# A nanobody against the helical face of a Cytophagales cell division protein

The starting design was a 113-residue nanobody that sat across the helices of its target, a Cytophagales protein involved in cell division (possibly just one domain of it). All structures and outcomes here were predicted by a model, and none came from an experiment.

Target sequence: MMEKQEVLQLHERLNERFFGASGLRDERALEAALARPLASFGGDELYPGPLEKAAALAESLTKNHPFVEGNMRTAYVLMRLQLLEAGLDLSAGEEERQQLMLALATSRMHYSQLLAWLQQHTKRAP

Starting nanobody: QVQLVESGGGLVQPGRSLRLSCAASGYTSGFALWAWYRQAPGKQRELVASIVGDRYTFYADSVKGRFTISRDNGKNTVYLQMNSLKPEDTAVYYCNVDFSDYWGQGTQVTVSS

Predicted complex (target, then binder):
């Protein structure tokens, strides 16, 4: 899992191509989003598997809106990187990935829908 | 659109080293993530290493401790230093940026006695 400073660096690089309205709108919102995949209740992880963690991370970044701009794009790249770190990758084609990014940006996909989507569109990384 | 050009491959004996380079051209913006993948004949393309920013790196278990990913500040170039090469490292190596769908031709690495 990337730490906050590394996420900030990633966000800045991604935003350079879109006229650079980079920067943190709400630092606590970012910290909460990065903490969510590691959350537990009563000693049990709320997000025990890599797909659950990736879905929680992506939803929280888009929902909490921690950056001035580029929240969805940062969420998408971090989600994919977290999957790769667990030995997984997306199996979806370009159109399906673009539809996912749009759904995240427009809040049409919540955690359970995103988890179901990942379950159908993820495979062992080659 | 980005164009990726991999270079530095070759035929080497086991235990030797190679350094791969990948240049992104036709576009000058920074990229957030660089990755190296490889594909052996009859196998699926697999992640080898990735780097985010300057220092956040990931390595596949099969190359950890032997390969090092790095990038050149001020250039759109990423490198893969491959030490202690094994026959199992034989593959076409490809770079990628930001999980894009654009791929170059790759560079062939062959490790054989």
């Amino acid at each position: 899992m990337m730490e906050k400073q590394e996420v900030l660096q990633l966000h800045e690089r991604l935003n350079e191509r879109f006229f650079g309205a980079s920067g943190l709108r709400d630092e606590r919102a970012l910290e909460a989003a990065l903490a969510r995949p590691l959350a537990s209740f009563g000693g049990d992880e709320l997000y025990p598997g890599p797909l659950e963690k990736a879905a929680a991370l992506a939803e929280s970044l888009t929902k909490n809106h921690p950056f001035v701009e580029g929240n969805m794009r940062t969420a998408y790249v971090l989600m994919r990187l977290q999957l790769l770190e667990a030995g997984l990758d997306l199996s979806a084609g370009e159109e399906e990935r673009q539809q996912l990014m749009l759904a995240l940006a427009t809040s049409r996909m919540h955690y359970s829908q995103l988890l179901a989507w990942l379950q159908q569109h993820t495979k062992r990384a080659p | 659109q980005v164009q990726l050009v991999e270079s530095g491959g070759g035929l080497v004996q086991p235990g030797r080293s190679l350094r791969l380079s990948c240049a992104a051209s036709g576009y000058t913006s920074g990229f957030a993530l660089w990755a190296w993948y490889r594909q052996a004949p009859g196998k699926q393309r697999e992640l080898v290493a990735s780097i985010v920013g300057d220092r956040y790196t990931f390595y596949a278990d099969s190359v950890k401790g032997r390969f090092t990913i790095s990038r050149d500040n001020g250039k759109n170039t990423v490198y893969l230093q491959m030490n202690s090469l094994k026959p199992e490292d034989t593959a076409v190596y490809y770079c990628n940026v930001d999980f894009s769908d654009y791929w170059g031709q790759g560079t062939q690495v062959t490790v054989s006695s």

Residues are numbered sequentially along each chain, without an antibody numbering scheme.

The middle of the interface was hydrophobic. The binder's A32 and L33 in CDR1, V52 in CDR2, F99 in CDR3 and L47 in the framework together covered the target's L10, L14, V77, L81 and L84. Around this patch, binder Y56 hydrogen-bonded to target E85, while binder D98 and D101 formed salt bridges with target R17 and R97, respectively.

## CDR2 and CDR3 around the leucine patch

The first mutant, F58I in CDR2, came out ahead of the starting design in the prediction. The phenylalanine had rested against target E85, and the isoleucine kept that contact while also reaching target L84. A compact, branched side chain probably fitted this edge of the patch better than a flat ring, even though binder V52 lost touch with target L10. F58I was carried forward.

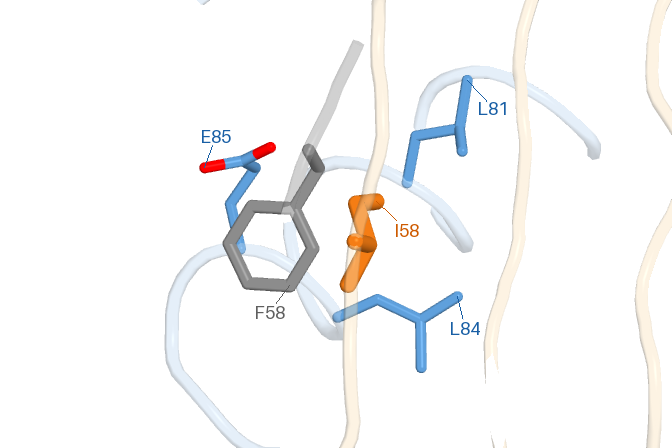
F58I beside target L81, L84 and E85, with the old side chain in gray, the new one in orange and target residues in blue. In every panel, a dashed line is a polar contact in that particular model; the text goes by what most predictions agree on, which may be fewer bonds.

D98Y in CDR3 left predicted affinity about level with the best design so far. The aspartate had touched target L14 and formed a salt bridge with R17, whereas the tyrosine spread across target L10, R13, L14 and R17. The broader packing may have just paid for the lost ion pair. The substitution was not kept in this design.

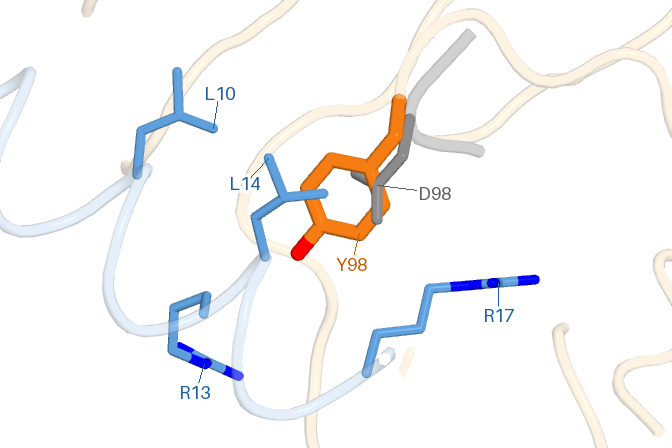
D98Y with target L10, R13, L14 and R17.

R55K, in CDR2, also made no real difference to the prediction and was set aside. Neither side chain held a lasting contact with the target, and the positive charge was preserved, so little had changed at the interface.

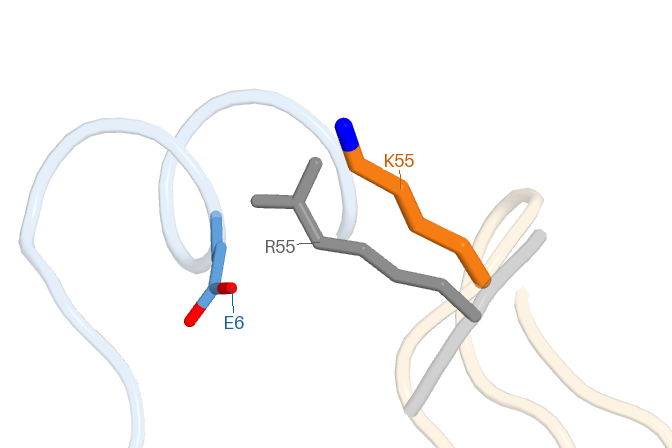
R55K and target E6.

With S50T, also in CDR2, predicted binding was stronger. The serine had made no consistent contact, while the threonine just grazed target L81 and L84, and binder A60 came to rest against target P126. The added methyl group may have filled a little space beside the leucines, although such light contact is only a partial explanation. T50 joined I58 in the best design so far.

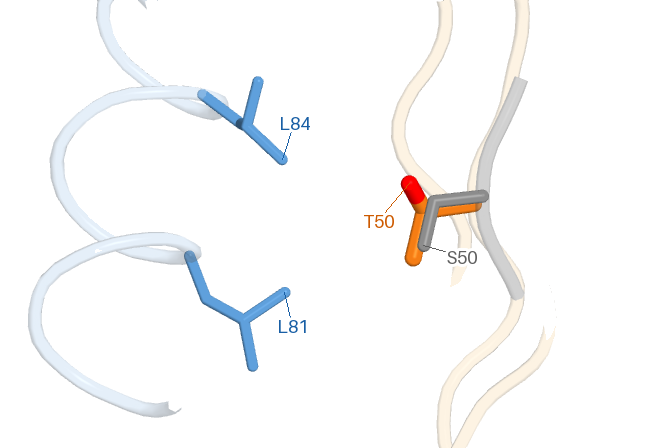
S50T near target L81 and L84.

## The charged rim and the loops that border it

The mutant Y56D+I58Y+D101N was strongly disfavored by the calculation and was dropped. In CDR2, Y56 had lain against target M2 and hydrogen-bonded to E85, and the aspartate gave up both while bringing a negative charge near target E6. Y58 retained target L84 but lost E85. In CDR3, N101 still touched target E94, free of the charge repulsion but without the salt bridge to R97. Putting an acid beside an acidic part of the target is a plausible cause, though the three substitutions could not be judged separately.

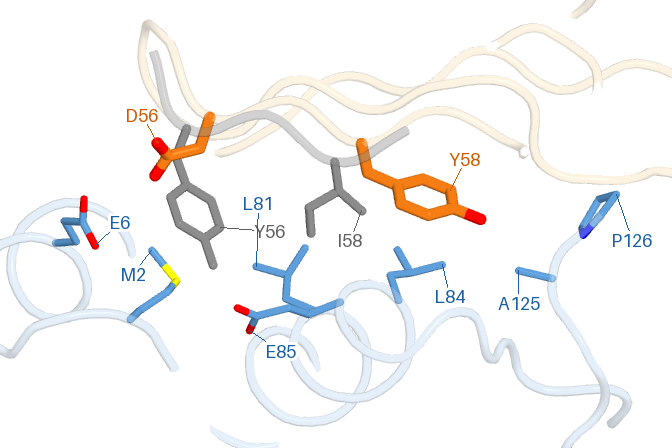
I58Y and Y56D with target M2, E6, L81, L84 and E85.

F31D in CDR1 was a much poorer predicted binder than the best design so far and was discarded. The phenylalanine had leaned on target R17, and the aspartate found no stable partner. One lost contact hardly explains so large a drop. A charge at this position may have been costly to shield from water, or may have disturbed the loop.

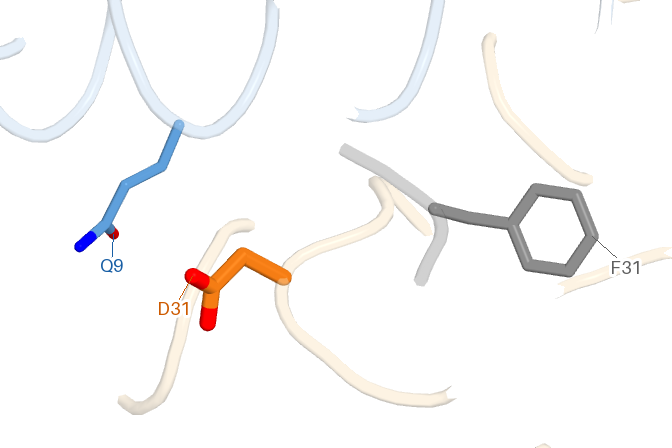
F31D with target Q9, the old binder overlaid on the new pose.

Nearby, Y27H gave essentially the same predicted affinity and was not adopted. The tyrosine had lain against target R17, which the smaller histidine only brushed. That ring contact apparently contributed little.

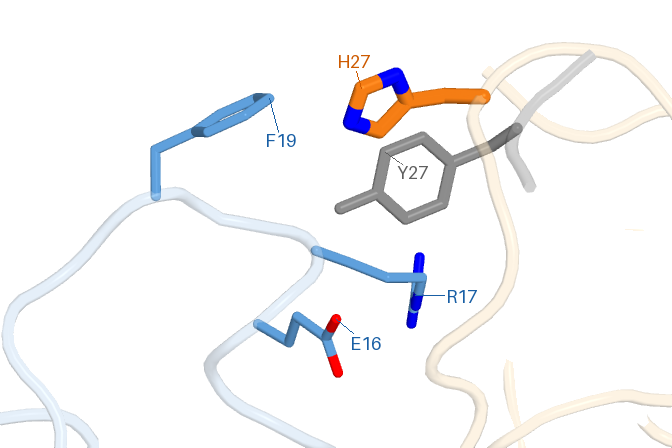
Y27H with target E16, R17 and F19.

The calculation was similarly indifferent to D101K, a charge reversal in CDR3. The aspartate had paired with target R97 while sitting close to the negative E94. The lysine stayed against E94 but made no salt bridge. Losing one attraction and one repulsion together may have evened out, and D101 was retained.

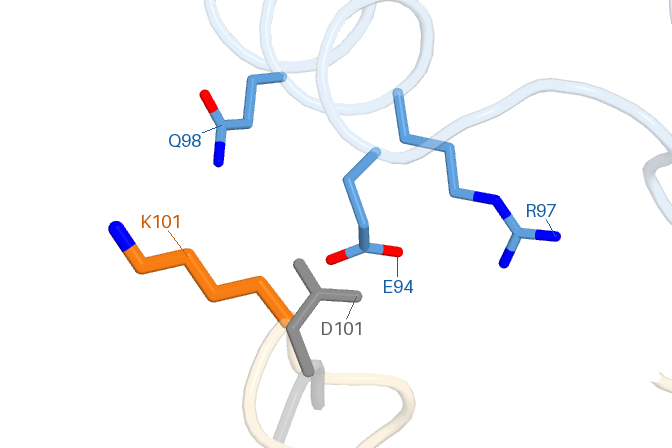
D101K among target E94, R97 and Q98.

Predicted affinity was lower for V52G in CDR2. The valine had bridged target M2 and L81, while glycine kept only a faint contact with M2. Binder Y56 picked up L81 and binder A32 reached target L10, but these shifts apparently did not replace the missing hydrophobic side chain. V52 stayed.

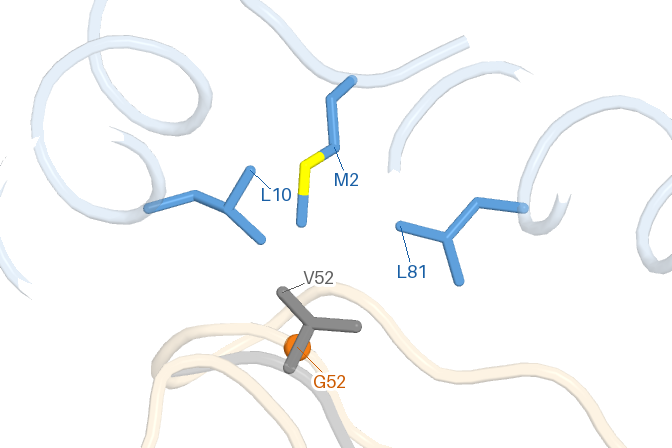
V52G with target M2, L10 and L81.

## Where the three loops met the first helix

D98Y was tried again, now with T50 present, and this time it was favored over the best design so far by the calculation. As before, an aspartate touching target L14 and paired with R17 gave way to a tyrosine spanning target L10, R13, L14 and R17. Binder A32 shifted from L14 to L10. An aromatic ring can lie against both leucines and the long stems of arginines, which probably suited this site. The tyrosine's partners were the same in both attempts, however, so they do not explain the different outcomes. Y98 was carried forward.

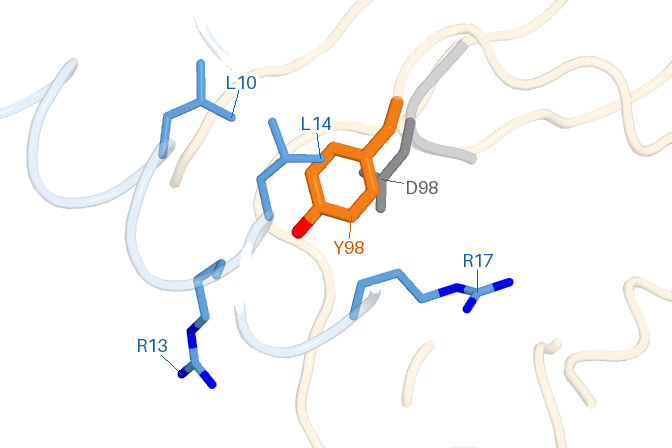
D98Y in the T50 design, with target L10, R13, L14 and R17.

T28I in CDR1 came out behind in the prediction and was not kept. Neither residue engaged the target, but two hydrogen bonds disappeared elsewhere, one from binder Y27 to the backbone of target E16 and one between the backbones of binder S62 and target P126. The effect was probably indirect, perhaps a small change in the loop or in the way the nanobody sat.

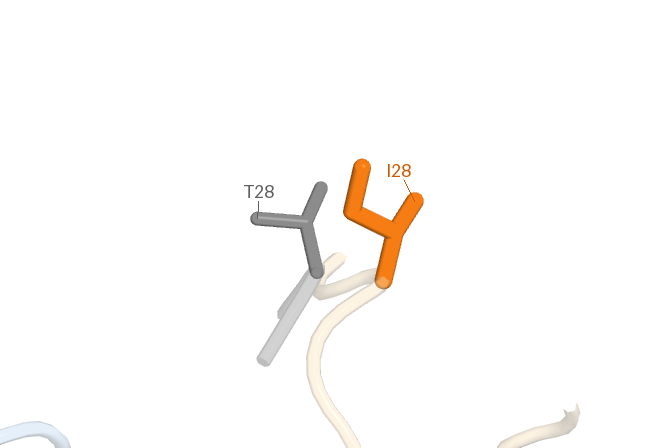
T28I, with no target residue near enough to show.

F31P+Y56R+Y102R, with one substitution in each CDR, was a better predicted binder and became the best design so far. Y56 had offered target E85 a hydrogen bond, whereas R56 formed salt bridges with both E6 and E85 and preserved the contact with target M2. F31 had by now only skimmed target R17, and P31 skimmed R13 instead. Position 102 stayed clear of the target with either residue.

Elsewhere, binder S29 gained a hydrogen bond to target E16 as Y27 lost its own, Y98 let go of target R17, and binder R71 came near the like-charged target R13. An arginine between two glutamates is the most evident chemical gain, but no mutant isolated it. The result also suggested that position 31 did not need an aromatic ring.

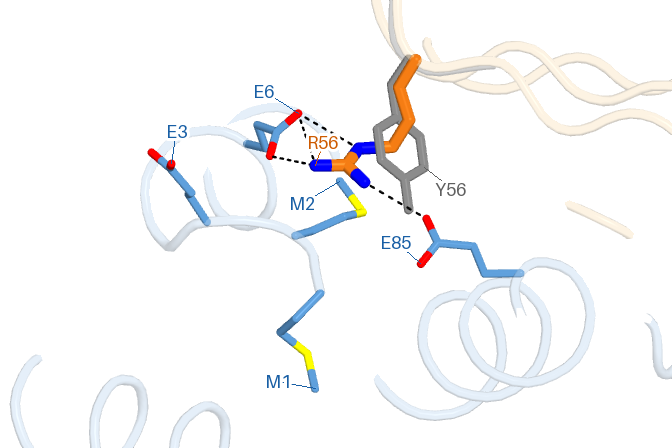
Y56R with target M1, M2, E3, E6 and E85.

For G26F+Y27F+R56Q, predicted binding was weaker, and the mutant was dropped. In CDR1, F26 made a glancing contact with target R17 where glycine had made none, and F27 rested on R17 as the tyrosine had. In CDR2, Q56 lost the contact with target M2 and the salt bridges to E6 and E85. This fitted a preference for positive charge at position 56, but the CDR1 substitutions could also have contributed, since the hydrogen bond from binder S29 to target E16 vanished too.

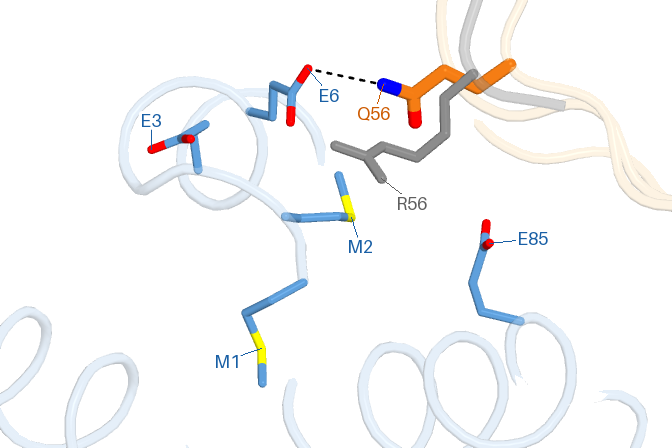
R56Q with target M1, M2, E3, E6 and E85.

## CDR1 and its neighbors on the target

G30S came out even with the best design so far in the prediction and was not taken up. Glycine and serine both hydrogen-bonded to target R13 through their backbone, so the small added side chain had little to alter.

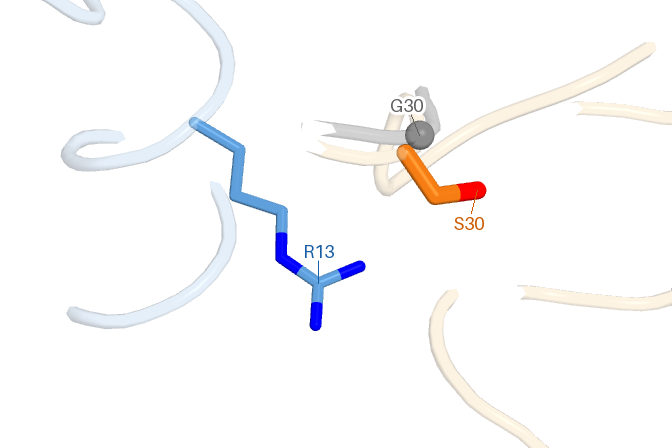
G30S beside target R13.

Predicted affinity held steady with S29E as well. The serine had touched target R13 and hydrogen-bonded to E16. The glutamate gained a salt bridge with R13 but placed its charge near E16, and binder G26 picked up a backbone hydrogen bond to target R17. With opposite charges so close together on the target, the gains and losses probably canceled. S29 remained.

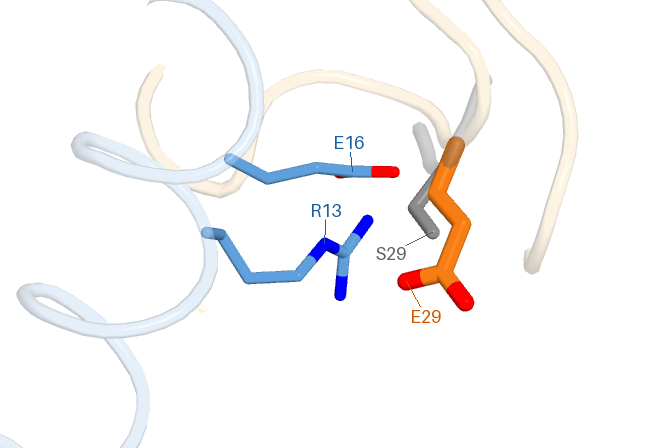
S29E with target R13 and E16.

G26S was neither favored nor disfavored by the calculation, so the glycine stayed. Neither residue had a persistent contact with the target, and the loop seemed to accommodate a small side chain here.

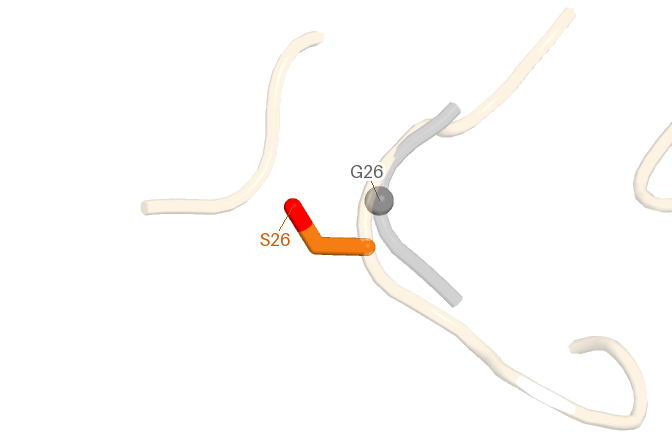
G26S, with no target residue close enough to appear.

Y27E was about as good a predicted binder as the best design so far and did not replace it. The ring's contact with target R17 became a salt bridge, and binder Y98 regained contact with that arginine. Ion pairs at an exposed rim often add little because water competes for both charges. Together with Y27H, this suggested a permissive position.

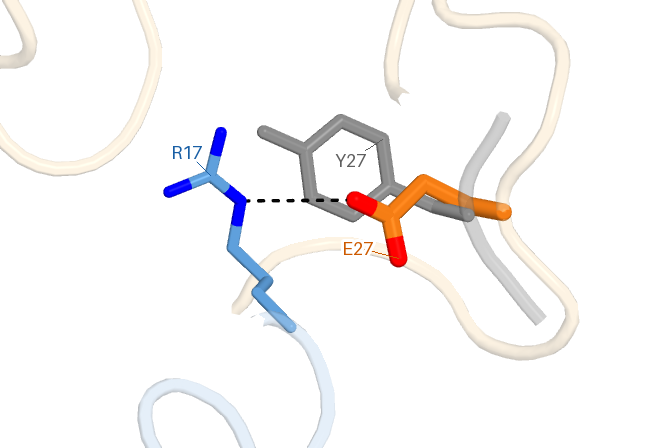
Y27E beside target R17.

L33G fell far behind in the prediction and was rejected. The leucine had spanned target L10 and L81, linking two helices, and glycine reached neither. Binder A32 and V52 found new contacts with target L14 and L10, but the hydrogen bonds from binder G30 to target R13 and from binder Q44 to target K123 were lost. Removing the leucine probably left a hollow in the center of the interface and unsettled its surroundings.

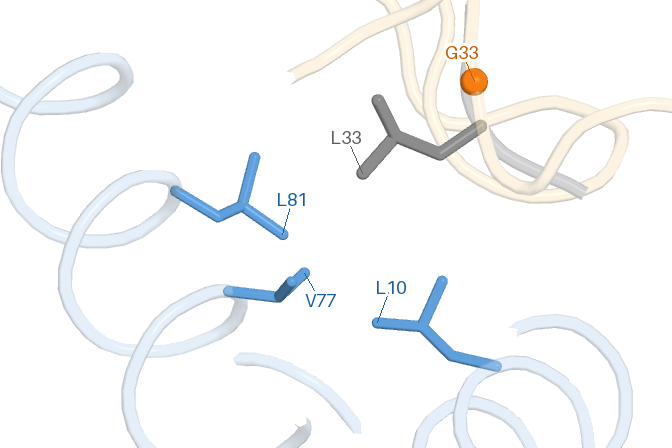
L33G with target L10, V77 and L81.

G30K produced no appreciable change in predicted binding and was not kept. The backbone hydrogen bond to target R13 gave way to a marginal contact, and binder V52 lost target M2. Those losses were not reflected in the outcome, suggesting that the hydrogen bond was dispensable.

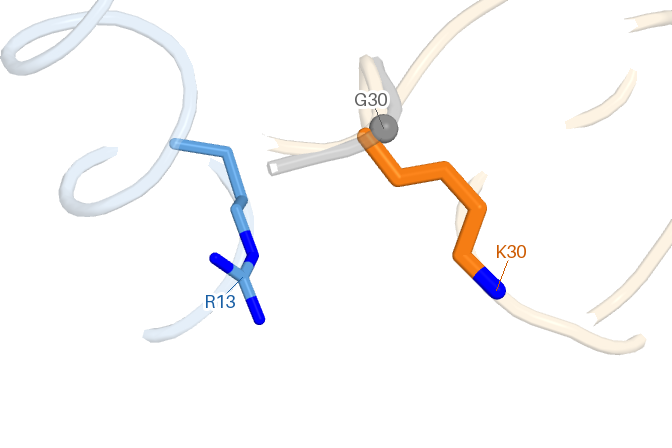
G30K beside target R13.

## The whole interface

The best design overall was the one reached with F31P+Y56R+Y102R, which carried F31P+S50T+Y56R+F58I+D98Y+Y102R relative to the start. Its predicted affinity was much higher than that of the starting design, and its interface was modelled with confidence.

Final nanobody: QVQLVESGGGLVQPGRSLRLSCAASGYTSGPALWAWYRQAPGKQRELVATIVGDRRTIYADSVKGRFTISRDNGKNTVYLQMNSLKPEDTAVYYCNVYFSDRWGQGTQVTVSS

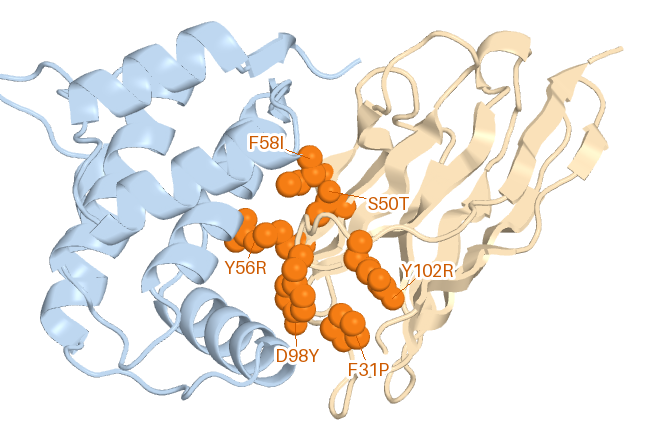
The final complex, with the target in pale blue, the binder in pale orange and the side chains that differ from the start as orange spheres.

Above all, the predictions favored hydrophobic coverage of the target's leucine patch. Binder L33 spanned target L10 and L81, and V52 covered M2 and L81, with glycine disfavored at both positions. Isoleucine at 58 and threonine at 50 were preferred beside target L84, as was tyrosine at 98 over L10 and L14 once T50 was present. Binder F99 lay against target V77, R80, L81 and L84, but was never varied.

At the rim, the predictions pointed toward a long, positive side chain at binder position 56 to meet target E6 and E85, although that position was only changed alongside others. Binder positions 26, 27, 29, 30, 55 and 101 tolerated the single substitutions tried, and new salt bridges to target R13 or R17 brought no net predicted gain. The changes to avoid, according to the calculation, were stripping the side chains from binder L33 or V52, placing aspartate at 31 or isoleucine at 28 and, less certainly, bringing an acid at 56 close to the target's glutamates.